Q: The target is a bacterial twin-arginine translocation signal domain-containing protein: MTTSLPITRRGFVAGCGVALLGWRRPAPAHPTPRPGITAANVLPDSELVDAPEALPAFAAARRIPQVLDGIRCNCGCAALPGFYSLLSCYEASGMARICVICQGQARLADRLERAGKSLDEIRAATDARFG

The starting binder is this nanobody, numbered sequentially along its chain: EVQLVESGGRLVRTGGSLRLSCAASGFTLSDYASGWFRQAPGKEREVVAAISSDGGTTWHADFVKGRFTISRDNAKNTVYLQMNSLKPEDTAVYYCAAKKRSFYNVRGSKEYWGQGTQVTVSS

This is the structural model for those sequences.
Amino acid sequence: MTTSLPITRRGFVAGCGVALLGWRRPAPAHPTPRPGITAANVLPDSELVDAPEALPAFAAARRIPQVLDGIRCNCGCAALPGFYSLLSCYEASGMARICVICQGQARLADRLERAGKSLDEIRAATDARFG
Amino acid sequence: EVQLVESGGRLVRTGGSLRLSCAASGFTLSDYASGWFRQAPGKEREVVAAISSDGGTTWHADFVKGRFTISRDNAKNTVYLQMNSLKPEDTAVYYCAAKKRSFYNVRGSKEYWGQGTQVTVSS
């Protein structure tokens, strides 16, 4: 039994996973990072003042966009049309601003990348913690 | 009339302290997250600090961390920025904003901005 997803921590996983919190679909494979991917489309801090708790995760996404592009998003927003990777959650149509799962994945990925972990190690860690 | 009004900006010497205030009228600030922004001449506006509607979460940009503190007093309908250890690089117009998240209902999203208050830090 998973802990009640971030509902207690946050009135939310409602937006990111409420439609799916009690029911998990089979996880898609981790995507291959796109060559040359950058953080150019990650929302700037000025668009995130309404969600100050999300700001650290967006900073992480800006530091390591190529890593995030190789990780699936483990919340229900990954099923939305046009989403490629966890990085997509941090762009204009994404839900990372309100989704504690997306935020947790990026922050964990950033810590592990700084610790020298490989992409596959980071993938495994996000799957173990958020999957 | 709905307004955010900043006050407290002035000339101060390097190393000094200053407290900015942002008072809301015509709406209840406790329904909104709030933030402070600054813009120096010829530069892009940048976010300095942000605070959740209930005050439980704060965030400060790295370039002010340890020196500036955002806070709010919802009973006074006011957000503050305490600025310590001021440097000439902090010279800017400081703006307050109040923003309300509405991810699923775009018509429920609201934001208000103040007119700005000038902070000048002399060497």

A: All structures and binding effects here are computed predictions, so experiments might show something different.

Q: What is Ser34→Val/Ala50→Ile/Ile51→Tyr/Lys99→Met in the nanobody likely to do to binding?

A: It is predicted to diminish it, so the starting design remains the incumbent, the best so far. Binder Lys99 rests against target Asp50, while the other three residues lightly touch the target around Val49 and Pro52. The variant has no reliable bound pose. Added bulk may crowd that surface, but no single substitution can be blamed.

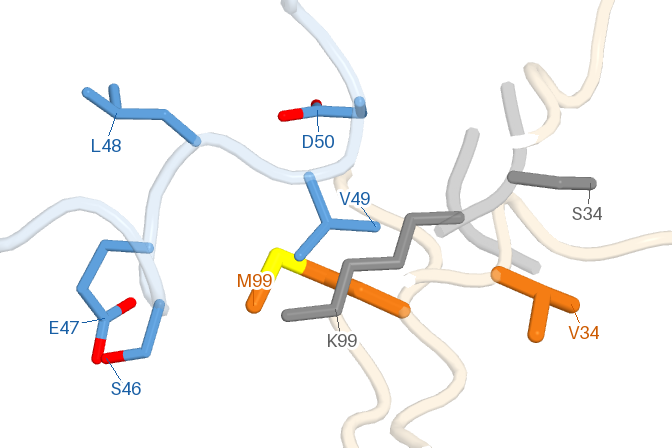
Lys99→Met and Ser34→Val, with old side chains gray and new ones orange, near target Glu47, Val49 and Asp50 in blue. Throughout, dashed lines are the polar contacts of just the one model drawn; the text counts only contacts that most of the models share.

Q: Does Ala33→Gly/Thr57→Leu/Phe103→Tyr/Tyr104→Gly make a better or a worse binder?

A: A better one in the predictions, and it becomes the incumbent. Gly33 only brushes target Asp50, where alanine sits more snugly, and Leu57 keeps the contact with target Glu53. In CDR3, Tyr103 gains a contact with target Ile98. Binder Ala50, Ser52 and Trp59 close around target Pro52, although Trp59 leaves target Asp45, and binder Arg101 is no longer near the like-charged target Arg97. The glycines may let the nanobody settle differently, but their share of the gain is unknown.

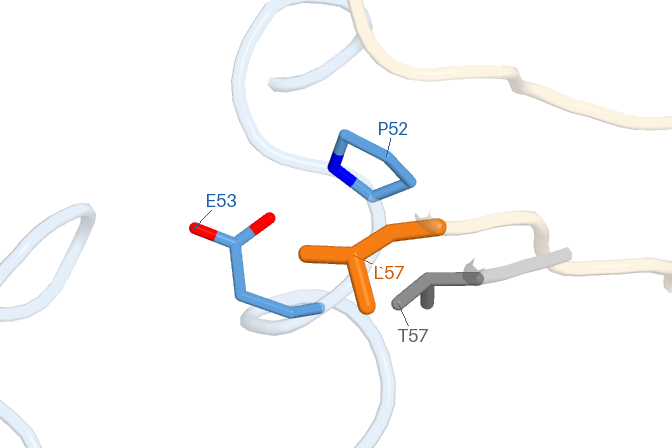
Thr57→Leu beside target Pro52 and Glu53.

Q: Is Gly33→Pro predicted to improve on the incumbent?

A: No, it is a large step backward. Gly33, in CDR1, grazes target Val49 and Asp50, and with proline the nanobody cannot be placed with confidence. Proline adds a ring and restricts the backbone, either of which could spoil a close approach.

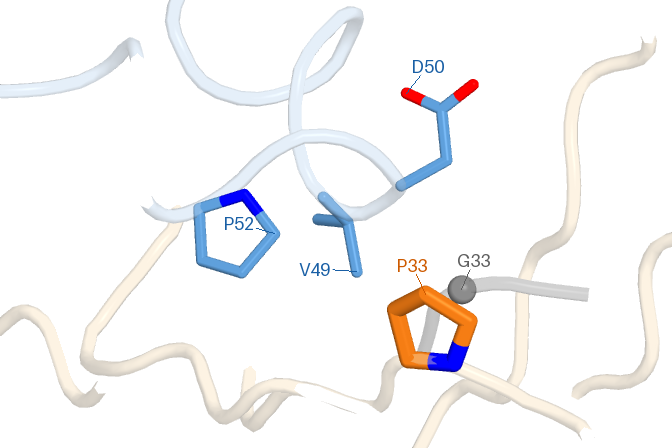
Gly33→Pro near target Val49, Asp50 and Pro52.

Q: What is Gly33→Ser likely to do?

A: It is expected to weaken binding greatly. The bound arrangement again becomes uncertain, although serine is small and lacks proline's ring. This suggests that the spot facing target Val49 and Asp50 needs either minimal bulk or glycine's backbone freedom.

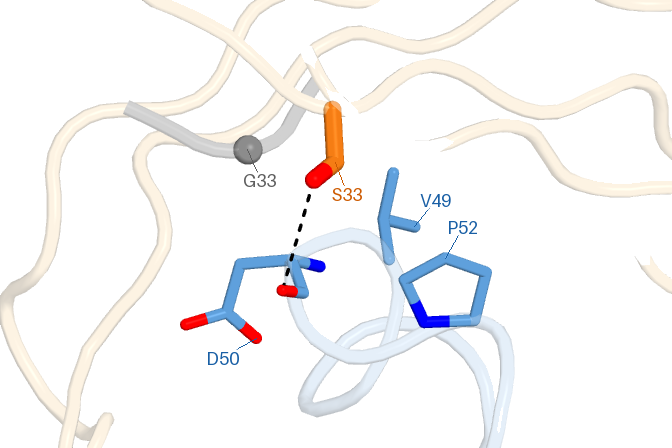
Gly33→Ser near target Val49, Asp50 and Pro52.

Q: Is the binder better or worse with Arg107→Ser?

A: Much worse, as modelled. Arg107 only skims target Leu43 and Ala92, yet the serine variant has no dependable pose. Those light contacts do not explain so large a loss.

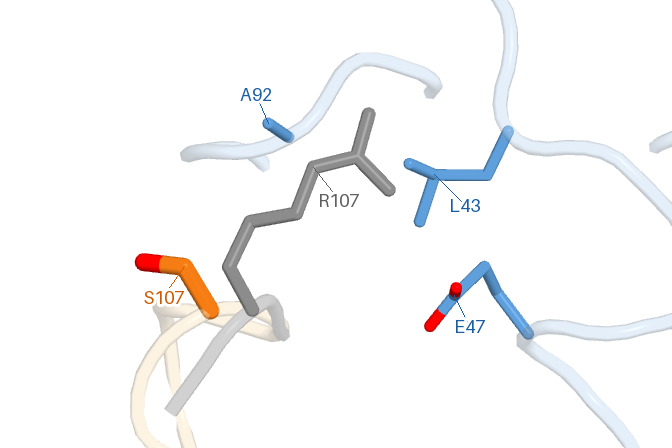
Arg107→Ser with target Leu43, Glu47 and Ala92.

Q: Is Gly35→Val/Ala50→Phe expected to be an improvement?

A: No, a major setback. Binder Gly35 lies just against target Val49, and binder Ala50 sits on target Pro52. Enlarging both leaves no convincing complex. These small residues probably make room for the target's nonpolar side chains, and extra hydrophobic bulk is no help if it takes up that room.

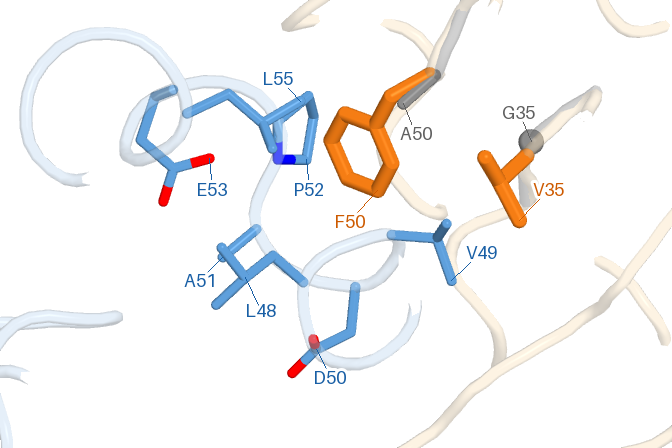
Ala50→Phe and Gly35→Val, laid onto the incumbent's pose, near target Val49, Pro52 and Leu55.

Q: How is Gly35→Leu/Tyr103→Asp likely to affect binding?

A: It is predicted to reduce it sharply, and no trustworthy pose emerges. Leucine may crowd target Val49, while aspartate puts a charge where the tyrosine meets nonpolar target Ile98. Either could be responsible.

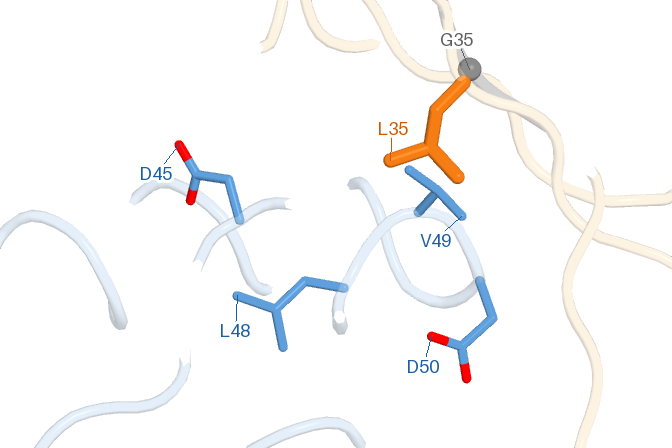
Gly35→Leu, laid onto the incumbent's pose, near target Asp45, Leu48 and Val49.

Q: Does Trp59→Val/Arg107→Trp give a better or a worse binder?

A: A far worse one, by prediction. In the incumbent, Trp59 in CDR2 spreads across target Pro52, Leu55 and Pro56, whereas the variant's placement is uncertain. Valine is probably too small to cover that nonpolar patch. However, the variant also gives up Arg107, whose replacement by serine is costly by itself.

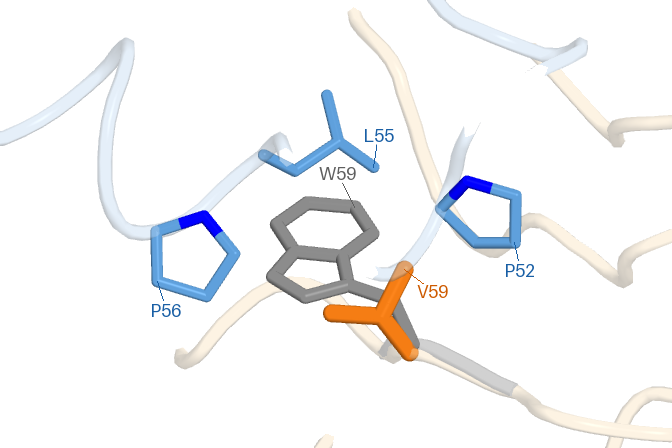
Trp59→Val, laid onto the incumbent's pose, with target Pro52, Leu55 and Pro56.

Q: Is the Glu111→Asn variant predicted to beat the incumbent?

A: Yes, by a wide margin, and it takes over. Binder Glu111 holds a negative charge close to target Glu47. Neutral asparagine removes that pairing and forms a hydrogen bond to the backbone of target Ser46. The gain belongs to this one substitution, plausibly because it trades repulsion for a polar contact.

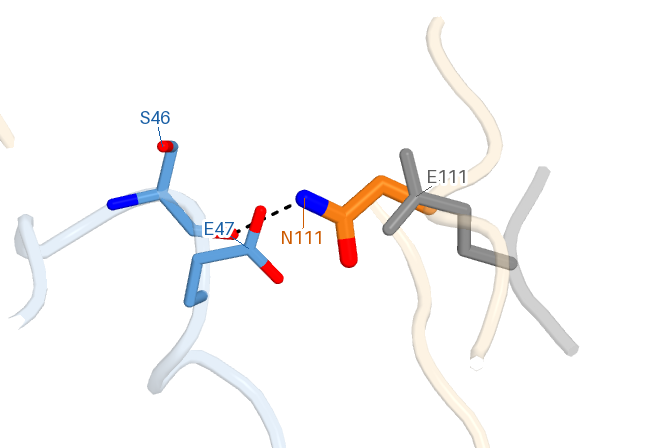
Glu111→Asn beside target Ser46 and Glu47.

Q: What is Gly33→Ile/Lys99→Arg likely to do to binding?

A: It is expected to diminish it severely. In the incumbent, Lys99 lies against target Glu47 and Asp50 and forms a salt bridge with Glu47. The variant finds no reliable fit. Arginine keeps the charge in a different shape, but losing Gly33 could be enough to explain the result.

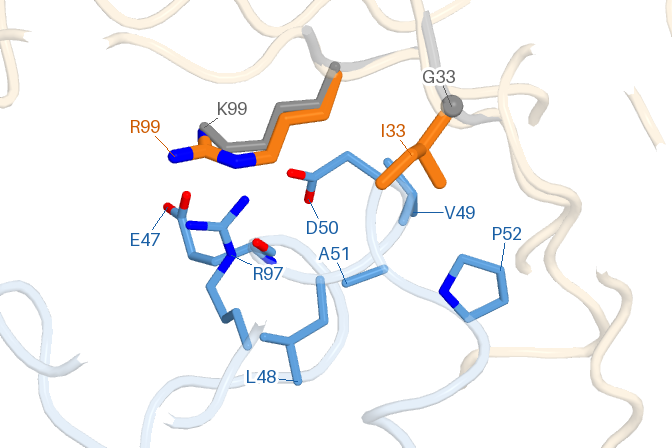
Lys99→Arg and Gly33→Ile, laid onto the incumbent's pose, near target Glu47, Val49 and Asp50.

Q: Would Leu57→Thr/Lys100→Glu make the binder better or worse?

A: Better, as computed, and both substitutions carry forward. The restored Thr57 leans on target Pro52, where leucine meets target Glu53. Binder position 100 only grazes target Asp50 with either charge.

Elsewhere, binder Ala50 gains target Val49, and the backbone of binder Gly104 hydrogen-bonds to target Arg97. In exchange, binder Arg101 loses its hydrogen bond to target Asp50 and its salt bridge with target Glu53, binder Tyr103 eases off target Ile98, and binder Lys99 nears the like-charged Arg97. The benefit seems to come from a broad resettling that cannot be assigned to either substitution.

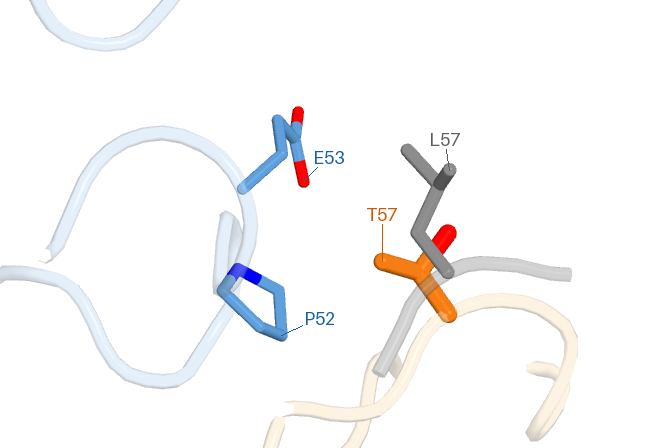
Leu57→Thr beside target Pro52 and Glu53.

Q: Do the predictions put Gly33→Ser/Ser52→Asn/Asn105→Gly/Val106→Pro ahead of the incumbent?

A: No, far behind. In the incumbent, Ser52 meets target Pro52, Asn105 meets target Ser93, and Val106 nestles among target Leu43, Glu47, Ala92 and Arg97. The variant has no well-defined binding mode. Several contacts are at risk together, and Gly33→Ser is already damaging alone in an earlier incumbent.

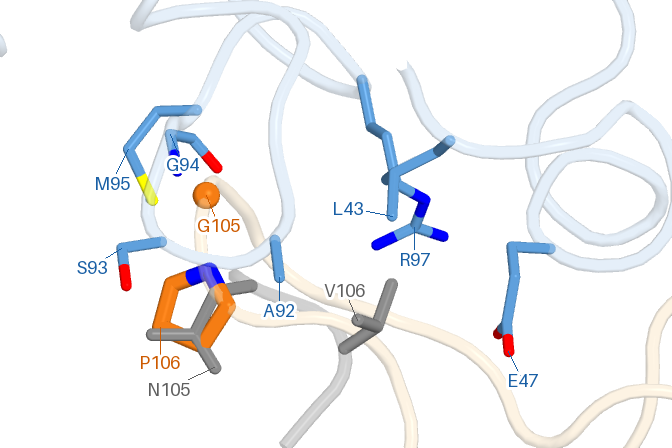
Val106→Pro and Asn105→Gly, laid onto the incumbent's pose, near target Leu43, Ala92, Ser93 and Arg97.

Q: What is the likely effect of Glu100→Pro?

A: The predicted effect is much weaker binding. Glu100 hardly contacts target Asp50, so lost contact does little to explain why the pose becomes unreliable. Proline may distort CDR3 next to binder Lys99 and Ser102, which both engage the target.

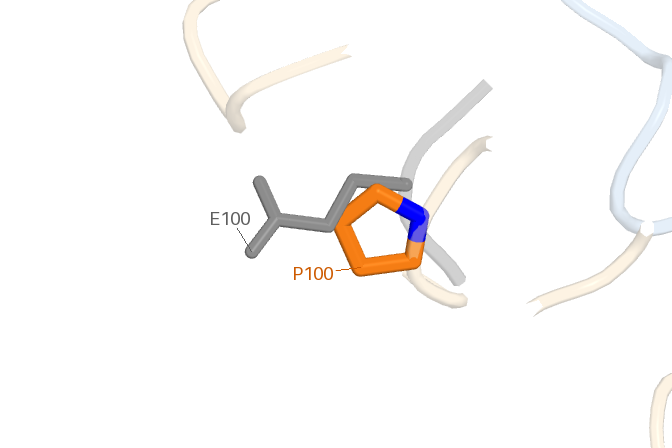
Glu100→Pro, with no target residue close enough to be drawn.

Q: Does Gly104→Tyr/Val106→Pro turn this into a better or a worse binder?

A: A worse one, as modelled. Tyr104 loses glycine's backbone hydrogen bond to target Arg97 and makes no lasting contact of its own. Pro106 keeps Arg97 but gives up valine's contacts with target Leu43, Glu47 and Ala92. Binder Asn105 also leaves target Ser93. Binder Thr57 picks up target Glu53, apparently too little to offset a looser CDR3.

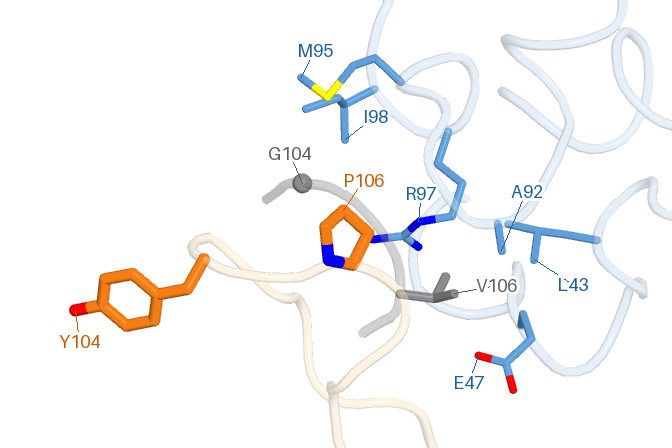
Val106→Pro and Gly104→Tyr with target Leu43, Glu47, Ala92 and Arg97.

Q: Is Ser52→Met/Thr58→Tyr/Ser102→Ile/Arg107→Phe predicted to be an improvement?

A: No, a big step backward. Binder Ser52 sits against target Pro52, which binder Thr58 brushes. The incumbent also has a backbone hydrogen bond from Ser102 to target Asp50 and a hydrogen bond from Arg107 to target Ser93. With bulky, more hydrophobic residues at all four sites, no credible pose remains. Crowding and lost polar contacts may both contribute.

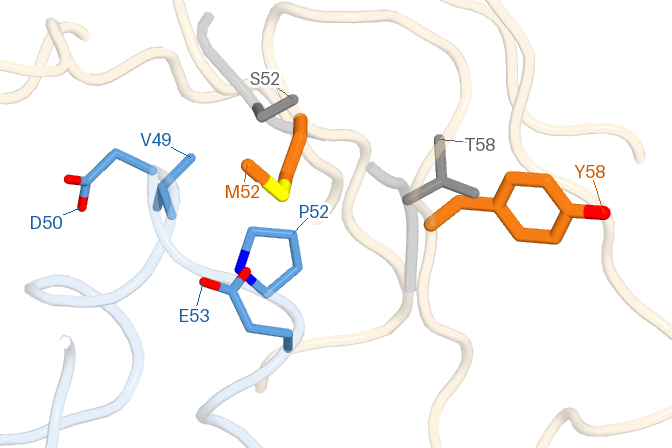
Ser52→Met and Thr58→Tyr near target Asp50, Pro52 and Glu53.

Q: What is Ala50→Gly/Ile51→Val likely to do to binding?

A: It is predicted to diminish it greatly. Binder Ala50 fits against target Val49 and Pro52, whereas glycine only skims Pro52. Binder position 51 touches both lightly before and after. Binder Thr57 also shifts from target Pro52 to Glu53, and binder Gly104 loses its bond to target Arg97. The contacts point to the missing alanine methyl group, though Val51 may contribute.

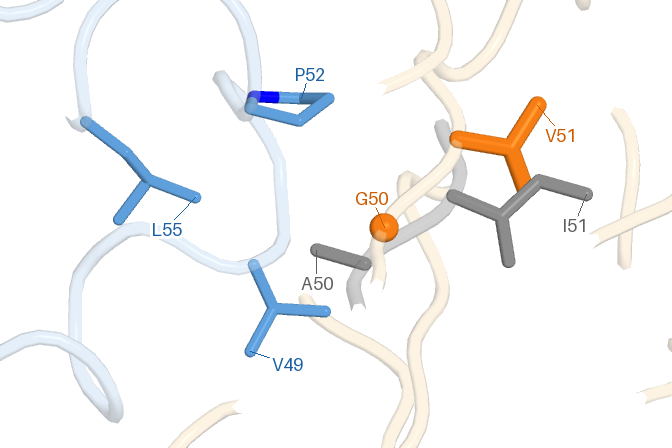
Ala50→Gly and Ile51→Val near target Val49, Pro52 and Leu55.

Q: Is the binder better or worse with Glu100→Arg/Tyr103→Phe?

A: Predicted to be worse. Arg100 stays at the fringe of target Asp50, and Phe103 sits more firmly on target Ile98 than tyrosine does. Binder Thr57 gains target Glu53, and binder Asn111 gains a hydrogen bond to the backbone of target Ser46. However, binder Ala50 and Asn105 lose target Val49 and Ser93, respectively. These mixed changes do not clearly explain the decline.

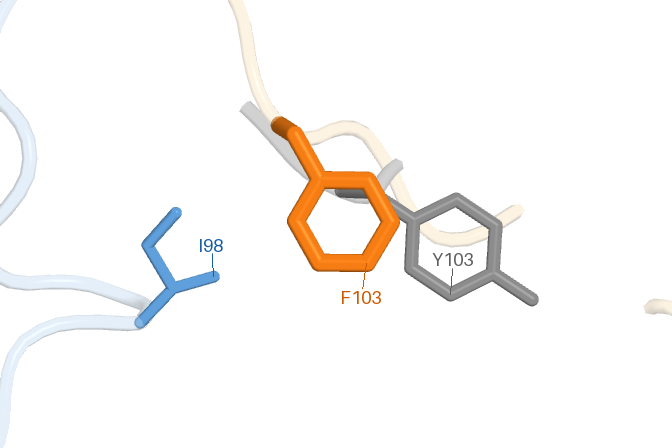
Tyr103→Phe beside target Ile98.

Q: Is Gly33→Trp expected to improve on the incumbent?

A: No, it falls far short. Tryptophan presses against target Val49, Asp50 and Pro52, and binder Lys99 gains a salt bridge with Asp50. But binder Ala50 loses target Val49, binder Ser52 loses target Pro52, and binder Val47 moves from target Asp45 to Leu55. The large ring seems to gain its contacts by displacing a better fit.

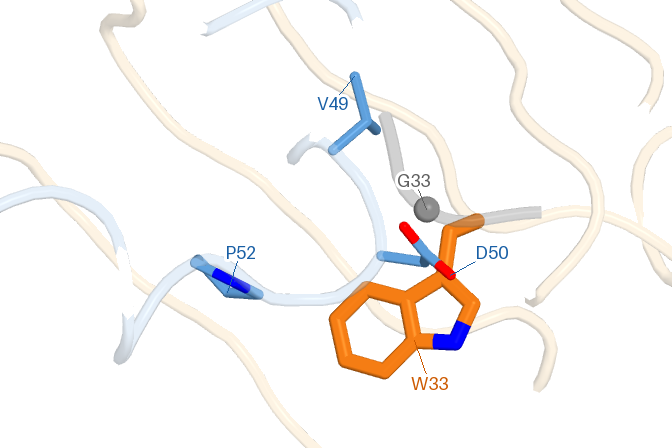
Gly33→Trp with target Val49, Asp50 and Pro52.

Q: Which design comes out best overall?

A: The one carrying Ala33→Gly/Lys100→Glu/Phe103→Tyr/Tyr104→Gly/Glu111→Asn, with position 57 back at threonine. It is predicted to bind far better than the starting nanobody, with a confidently modelled interface.

Its sequence is: EVQLVESGGRLVRTGGSLRLSCAASGFTLSDYGSGWFRQAPGKEREVVAAISSDGGTTWHADFVKGRFTISRDNAKNTVYLQMNSLKPEDTAVYYCAAKERSYGNVRGSKNYWGQGTQVTVSS

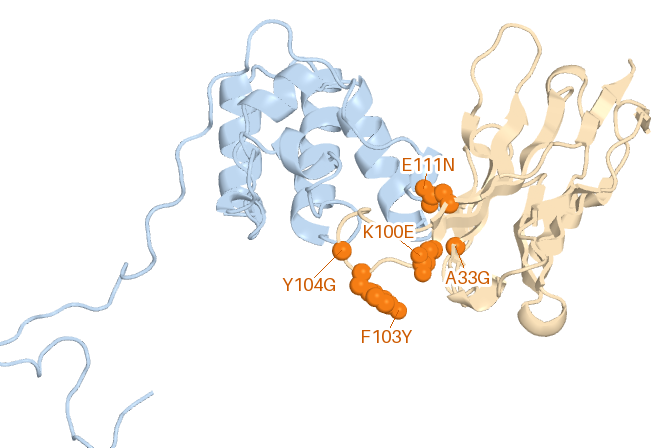
The whole final complex, with the target pale blue, the binder pale orange and the side chains that differ from the start as orange spheres.

Q: What does this target want from a binder?

A: The predictions favor a close fit around target Val49 and Pro52, made from small binder residues: glycine at 33 and 35, alanine at 50, serine at 52 and threonine at 57. The evidence is firmest for Gly33, since the others change only in combinations. Beside them, the broad ring of binder Trp59 covers target Pro52, Leu55 and Pro56, while framework Phe37, Val47 and Trp113 cover the stretch around target Asp45 and Ser46.

In CDR3, they favor a positive Lys99 and a neutral, polar Asn111, which in the final design form a salt bridge and a hydrogen bond with target Glu47. Binder Val106 supplies compact nonpolar contact, binder Ser102 and Gly104 offer backbone hydrogen bonds to target Asp50 and Arg97, and binder Asn105 and Arg107 hold target Ser93.

The predictions argue against a negative charge at binder position 111, proline at 100, and replacing Gly33 or Arg107. Less directly, they also argue against enlarging Gly35, resizing Ala50, shrinking Trp59 or putting proline at 106.